Interviewer: The binder covers an acidic stretch of short helix, strand and loop on a DUF1488 family protein from Sphingomonas psychrotolerans.

The target sequence is: MIPHWRPGMPNRLEIDQASVTDNDLTRQVEFTAELDGDEREFAVKYAVLKELSGDEPDEDALELFERFSDEIADICAEAALQRPSASVVIVDENDLE

The starting design, an 83-residue minibinder, is: NNLFSLSPEEMEERLIQFIIAYSKIQKAGKALMKEYGVKTKEFQKAAKEYLIEVFSNGGTVEEEDILEIASKIVEKVVKERNQ

Structure prediction before any mutation:
Amino acid sequence: MIPHWRPGMPNRLEIDQASVTDNDLTRQVEFTAELDGDEREFAVKYAVLKELSGDEPDEDALELFERFSDEIADICAEAALQRPSASVVIVDENDLE
Amino acid sequence: NNLFSLSPEEMEERLIQFIIAYSKIQKAGKALMKEYGVKTKEFQKAAKEYLIEVFSNGGTVEEEDILEIASKIVEKVVKERNQ
């Protein structure tokens, strides 16, 4: 039984895998995803990848993003709901509460 | 239009445009990178070199050129692999 969905929770963030891109200039992984039928733009800072993995993401950010994709999707979905007017939802280590 | 004549505001705008172009070029190139076995770091190095040259000469990247640029970057990486 995989209980990722339950009554009262937001729809799961559906990441567009083709959009996932490592931006090492801004030290973030960028992607588009669908939440509640709406396409939103996201950026997950390297600091989030470091906190989830315990590893520096400089050479393998996309691997760490994929490894922790379920956790990242949950964090990003919550952040998007808290920031409905943001054109890009930027998720950093402060969102890891 | 050289970089030394720009105001701080104009310089910030050009940096933002560089970063946006870099991100878009990587997104457009992702399928080609997979098709030709080009690693992310190989593509990133070549993309940065391309953009540095363009922006150093006072140029910009237009949206309609993004896919062609990404394709040329992949071609350059593959060509260098064969040398």

How do they meet?

Designer: The binder's first two helices lie against the target around Thr21 to Leu25. All structures and binding changes here are computed, not measured in a laboratory. Each step is compared with the reference, the best design so far.

Interviewer: We begin with Ile19Ser + Gln26Thr. Binder Ile19 grazes target Asn23 and Thr26, while Gln26 rests on target Thr21 and hydrogen-bonds to the Asp22 backbone. What happens?

Designer: Predicted binding is essentially unchanged, so the starting design remains the reference. Ser19 stays peripheral, and the new threonine keeps the contact with target Thr21 without the backbone bond, which may therefore be dispensable.

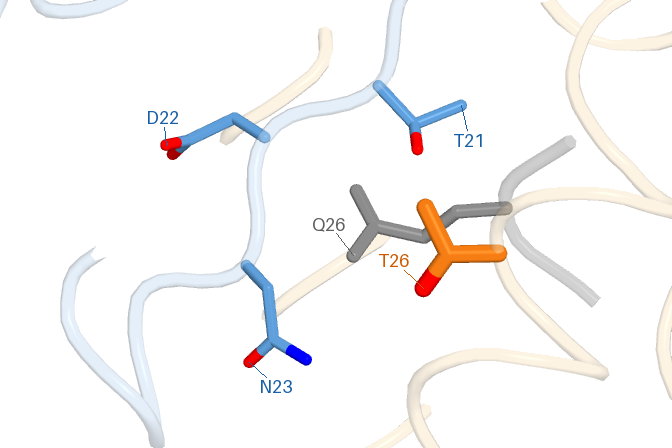
Gln26Thr near target Thr21, Asp22 and Asn23, with the old side chain gray, the new one orange and target residues blue. Throughout, dashed lines are the polar contacts of just the one model drawn; only those that persist from model to model count as bonds in the text.

Interviewer: What about Lys27Arg, in the first helix? The lysine only brushes target Ser19 and Thr21.

Designer: Predicted affinity increases, and this becomes the reference. Arg27 lies against target Ser19 and forms a salt bridge with Glu41. Its longer reach and broad guanidinium group probably engage a carboxylate that lysine misses.

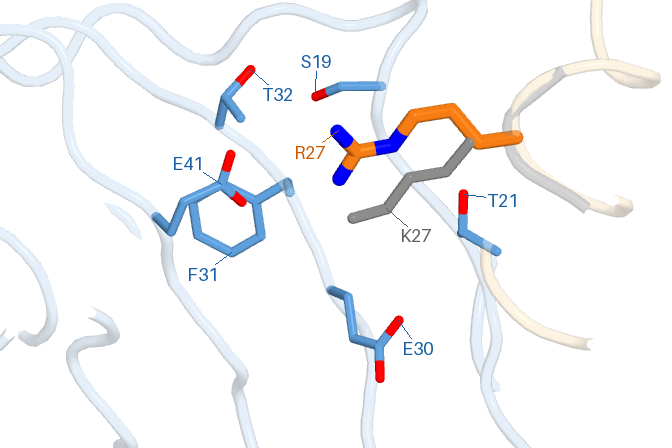
Lys27Arg with target Ser19, Thr21, Glu30 and Glu41.

Interviewer: Next is Ile19Tyr + Arg27Ser. Ile19 now rests on target Thr26, and Arg27 has those contacts with Ser19 and Glu41.

Designer: Predicted binding is greatly reduced, with no reliable placement of the binder, so neither is kept. Serine cannot supply the salt bridge, although the bulky tyrosine could also be responsible.

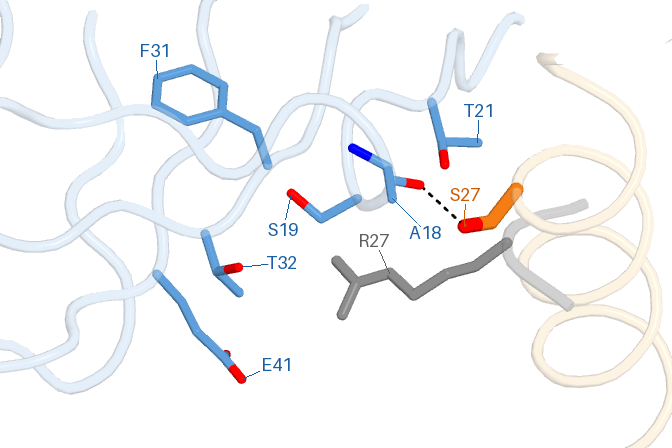
Arg27Ser with target Ser19, Thr21 and Glu41.

Interviewer: And Thr40Val + Gln44Asn, in the second helix? Thr40 lightly touches target Leu62, and Gln44 hydrogen-bonds to both the backbone and side chain of target Asp22.

Designer: Predicted affinity decreases sharply, and the docking becomes uncertain. Asparagine keeps the amide but may be too short to make those bonds, though valine's share is unknown. The reference stands.

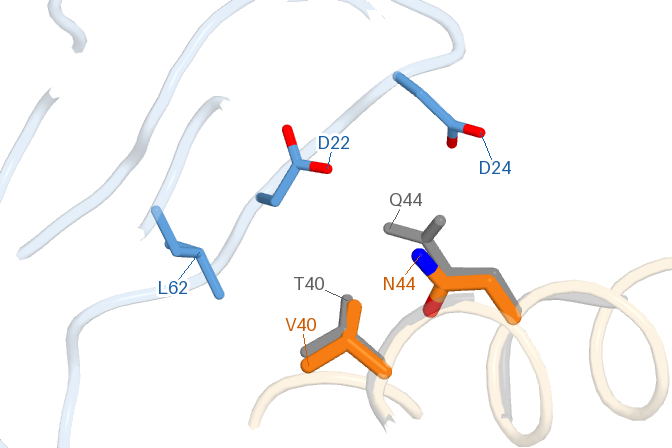
Gln44Asn + Thr40Val overlaid on the reference pose, near target Asp22, Asp24 and Leu62.

Interviewer: How does Gln44Leu fare alone, replacing that same partner of target Asp22?

Designer: It is expected to reduce affinity greatly and is dropped. No convincing complex emerges. Leucine cannot hydrogen-bond through its side chain, so it would likely leave the target's polar groups covered but unsatisfied.

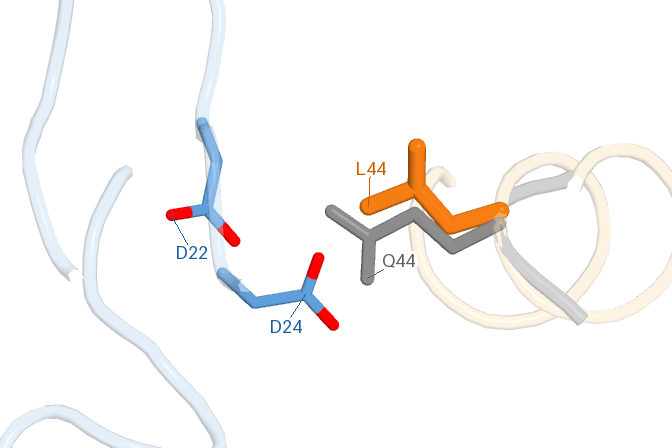
Gln44Leu overlaid on the reference pose, beside target Asp22 and Asp24.

Interviewer: Now Phe18Tyr + Lys30Trp. Phe18 sits against target Leu25. Lys30 hydrogen-bonds to the target backbone at Gln17 and Val20, and lies along Ala18 and Val20.

Designer: Predicted binding is much reduced, without a dependable pose, and both are discarded. A rigid indole may not fit where flexible lysine does, or tyrosine's hydroxyl may disturb a nonpolar contact.

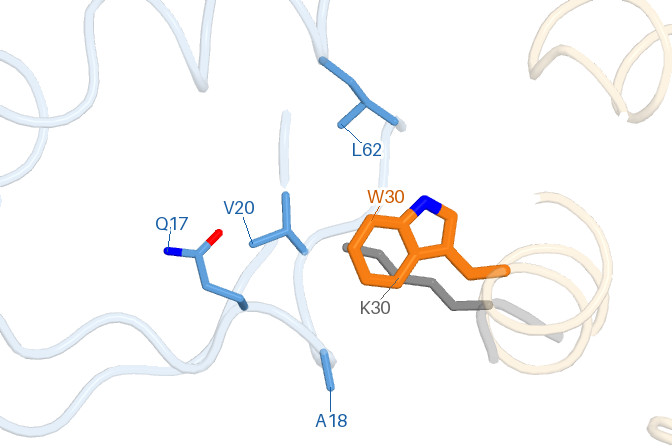
Lys30Trp with target Gln17, Ala18, Val20 and Leu62.

Interviewer: What does Gln44Glu do to the glutamine's hold on target Asp22?

Designer: Predicted affinity decreases steeply, and the binder finds no trustworthy position. Glutamate has nearly the same shape, but cannot donate hydrogen bonds and brings negative charge near target Asp22 and Asp24. That probably explains the result, and Gln44 stays.

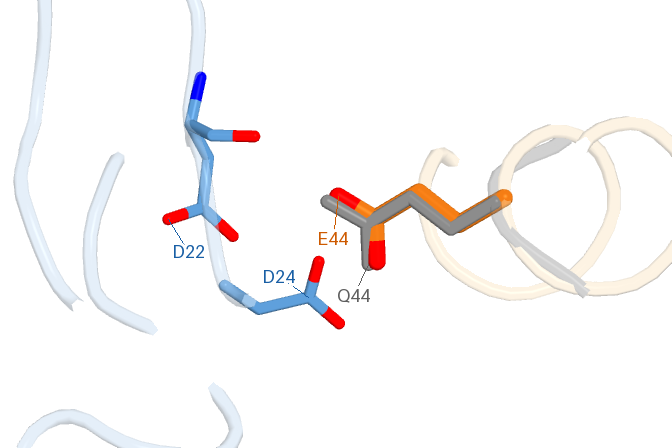
Gln44Glu overlaid on the reference pose, beside target Asp22 and Asp24.

Interviewer: Then Ile19Val + Gln44Lys, changing the residues that meet target Thr26 and Asp22, respectively?

Designer: This pair is expected to reduce affinity severely, again leaving the pose unresolved, and is set aside. Valine may contribute, but the variants at binder position 44 together suggest that both glutamine's length and its amide matter, and that positive charge is no replacement.

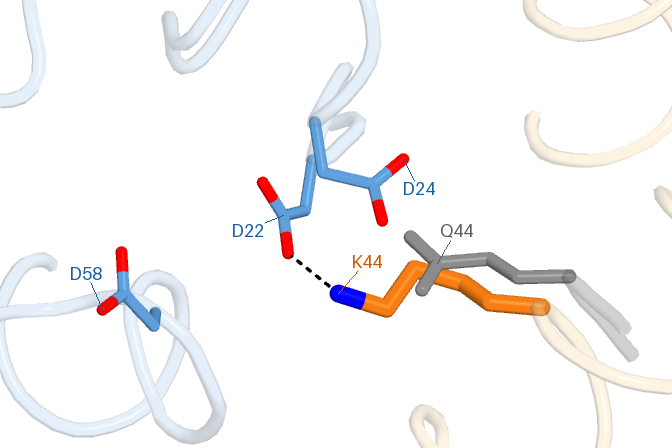
Gln44Lys with target Asp22, Asp24 and Asp58.

Interviewer: Consider Gln26Asn + Lys30Ser. Gln26 meets target Thr21 and the Asp22 backbone, while Lys30 reaches target Gln17, Ala18 and Val20.

Designer: Predicted binding is improved, giving a new reference. Asn26 keeps glutamine's contacts, and Ser30 hydrogen-bonds to the target's Ala18 backbone. Binder Lys48 gains contact with target Leu25, while binder Ser23 loses its bond to target Glu30 and binder Lys41 its salt bridge to target Asp24. The shorter side chains may let the helix settle more comfortably, but neither can be credited alone.

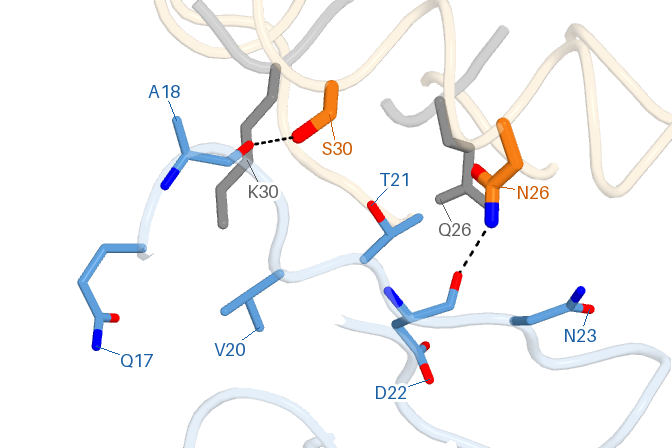
Lys30Ser + Gln26Asn with target Ala18, Val20, Thr21 and Asp22.

Interviewer: What of Ala47Leu, where the second-helix alanine has no lasting contact with the target?

Designer: Predicted binding is about unchanged, and the alanine is retained. Leucine makes no steady contact either. Elsewhere, binder Ser30 moves from target Ala18 to Thr21, while Asn26 and Lys48 lose some packing, apparently with little net effect.

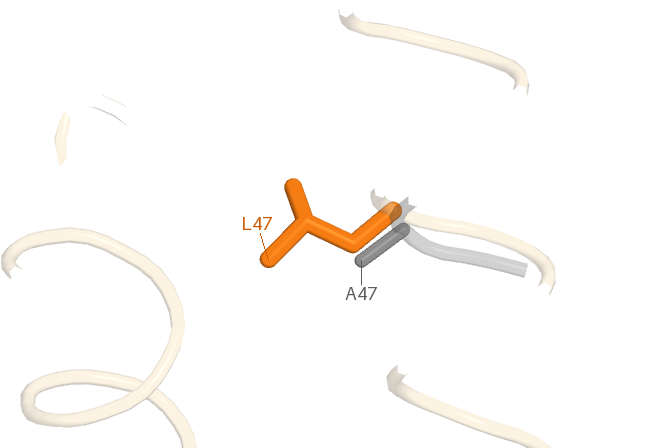
Ala47Leu, with no target residue close enough to draw.

Interviewer: Its neighbor changes in Lys48Trp. The lysine forms a salt bridge with target Asp24 and leans on Leu25.

Designer: There is a large decrease in predicted affinity, so Lys48 stays. Tryptophan still touches Leu25 and hydrogen-bonds to Asp24, but the charge pairing is gone, as is binder Ser30's bond to target Ala18. A neutral donor seems a poor replacement for a cation here.

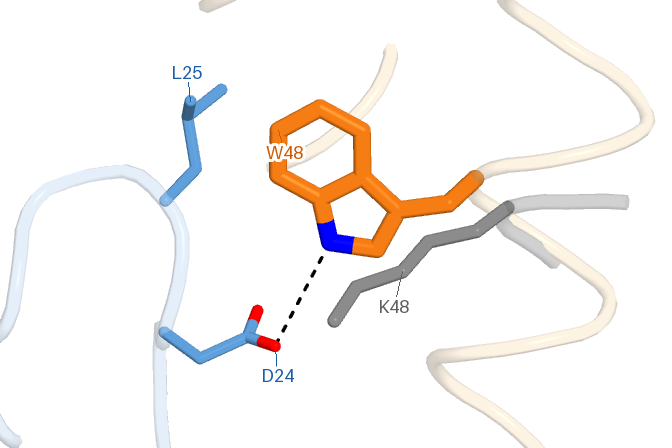
Lys48Trp with target Asp24 and Leu25.

Interviewer: Next comes Ser30Lys + Glu68Arg. Ser30 bonds to the target's Ala18 backbone, while Glu68, in the third helix, has no steady target partner.

Designer: Predicted binding is reduced, and the reference holds. Lys30 regains its old contacts and adds target Thr21, and binder Ser23 recovers target Glu30, but Asn26 loses its hold on target Thr21 and Asp22. Lysine may displace that neighbor, though an indirect effect of Arg68, which makes no steady contact, remains possible.

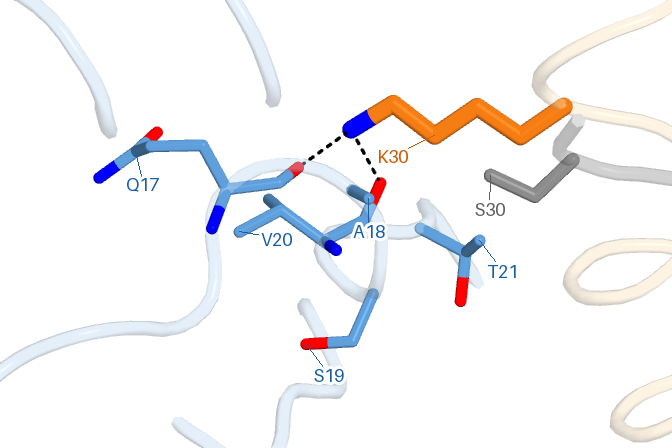
Ser30Lys with target Gln17, Ala18, Val20 and Thr21.

Interviewer: And Arg27Tyr + Thr40Arg? In this reference, Arg27 rests on target Thr21 and pairs with Glu30, while Thr40 skims target Asp22 and Leu62.

Designer: Together they are expected to reduce affinity drastically, and no credible docking remains. Tyrosine gives up the salt bridge, and arginine at position 40 may crowd the interface. Neither carries forward.

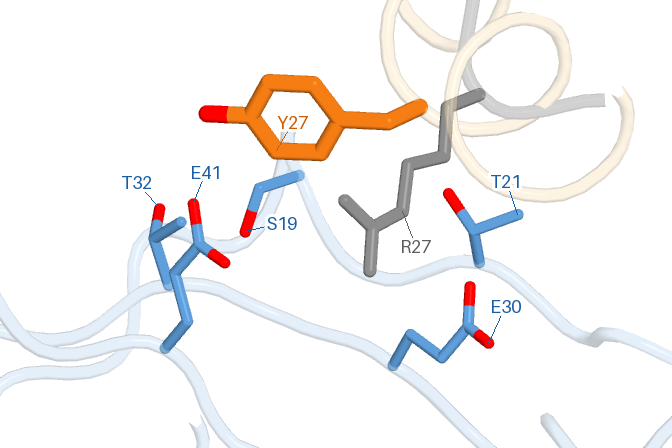
Arg27Tyr with target Thr21, Glu30 and Glu41.

Interviewer: How about Leu32Lys + Tyr36Lys, at first-helix positions that make no steady target contact?

Designer: Predicted affinity increases, and the pair enters the reference. Neither lysine forms a lasting contact, so the interface offers no direct explanation. Extra positive charge may suit the acidic target, or the binder's own helices may be affected.

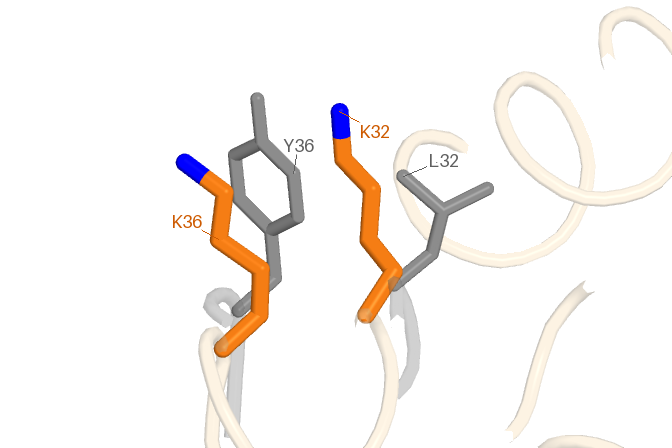
Leu32Lys + Tyr36Lys, with no target residue close enough to draw.

Interviewer: Take Arg27Trp alone, with the arginine now paired to target Glu41.

Designer: Predicted binding is strongly reduced, so Arg27 remains. Tryptophan lies against target Glu30, Phe31 and Thr32, the binder shifts, and its Ser30 loses a bond to the target's Val20 backbone. Aromatic packing apparently cannot replace the salt bridge, consistent with the earlier serine and tyrosine variants.

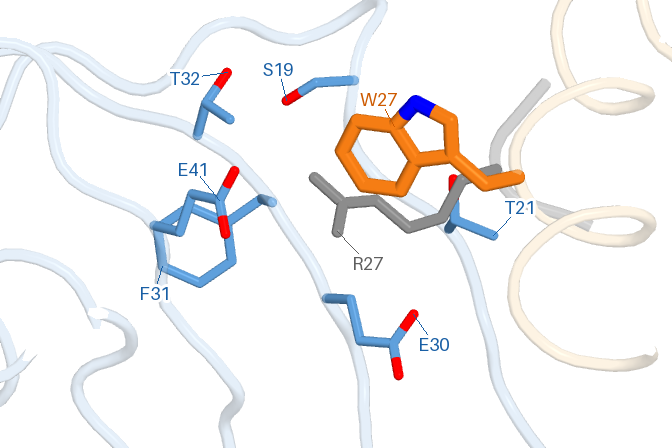
Arg27Trp with target Glu30, Phe31, Thr32 and Glu41.

Interviewer: What follows from Phe4Asp + Ser5Asn, in the binder's N-terminal loop? Neither residue steadily touches the target.

Designer: Predicted affinity decreases greatly, and both are rejected. The new residues make no steady contact either. Binder Lys41 regains its salt bridge to target Asp24, while binder Ser23 and Ser30 lose bonds to target Asn23 and Val20. Why loop changes do this is unclear, though added negative charge or lost packing within the binder might matter.

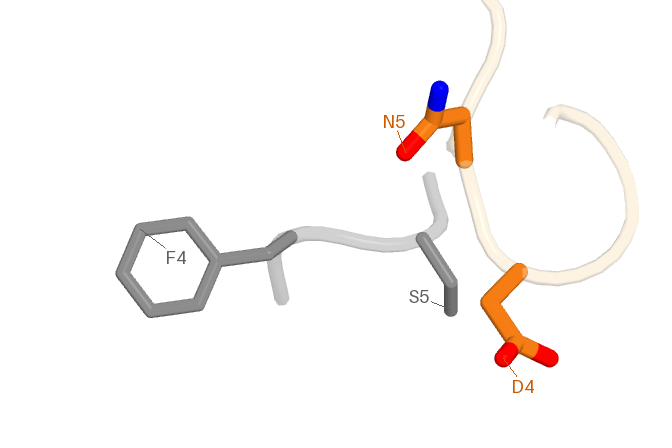
Phe4Asp + Ser5Asn, with the old binder overlaid on the new pose and no target residue close enough to draw.

Interviewer: Which design is best overall?

Designer: The one carrying Gln26Asn + Lys27Arg + Lys30Ser + Leu32Lys + Tyr36Lys. Its predicted binding is greatly improved over the start, and its interface is modelled with confidence.

Its sequence is: NNLFSLSPEEMEERLIQFIIAYSKINRAGSAKMKEKGVKTKEFQKAAKEYLIEVFSNGGTVEEEDILEIASKIVEKVVKERNQ

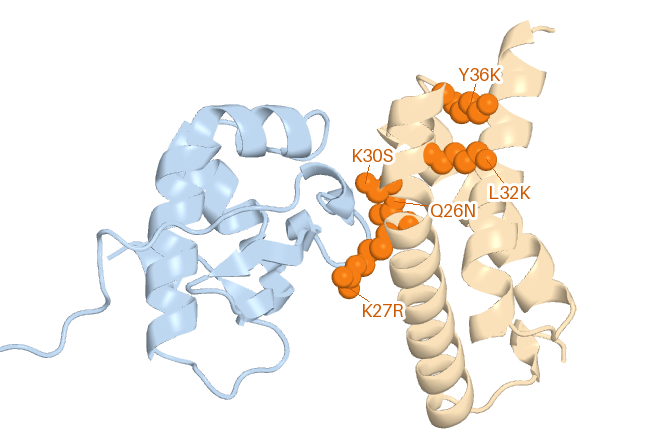
The final complex, with the target pale blue, the binder pale orange and side chains that differ from the start as orange spheres.

Interviewer: What does this target want from a binder?

Designer: The predictions favor precisely placed hydrogen-bond donors and positive charges. The clearest preferences are binder Gln44 against target Asp22, Arg27 reaching target Glu41, and Lys48 pairing with target Asp24. They also favor the compact polar pair Asn26 and Ser30 along the target backbone from Ala18 to Asp22.

Binder Phe18 and Tyr22 cover target Leu25, with Tyr22 also bonding to Asp24. Binder Ser23 bonds to target Asn23, and Lys41 to the target's Asp58 backbone. None of these is tested alone. Outside the interface, lysines at binder positions 32 and 36 are favored together.

The predictions argue against replacing Gln44, trading Arg27 or Lys48 for aromatic bulk, or assuming that the N-terminal loop can change freely because it does not touch the target.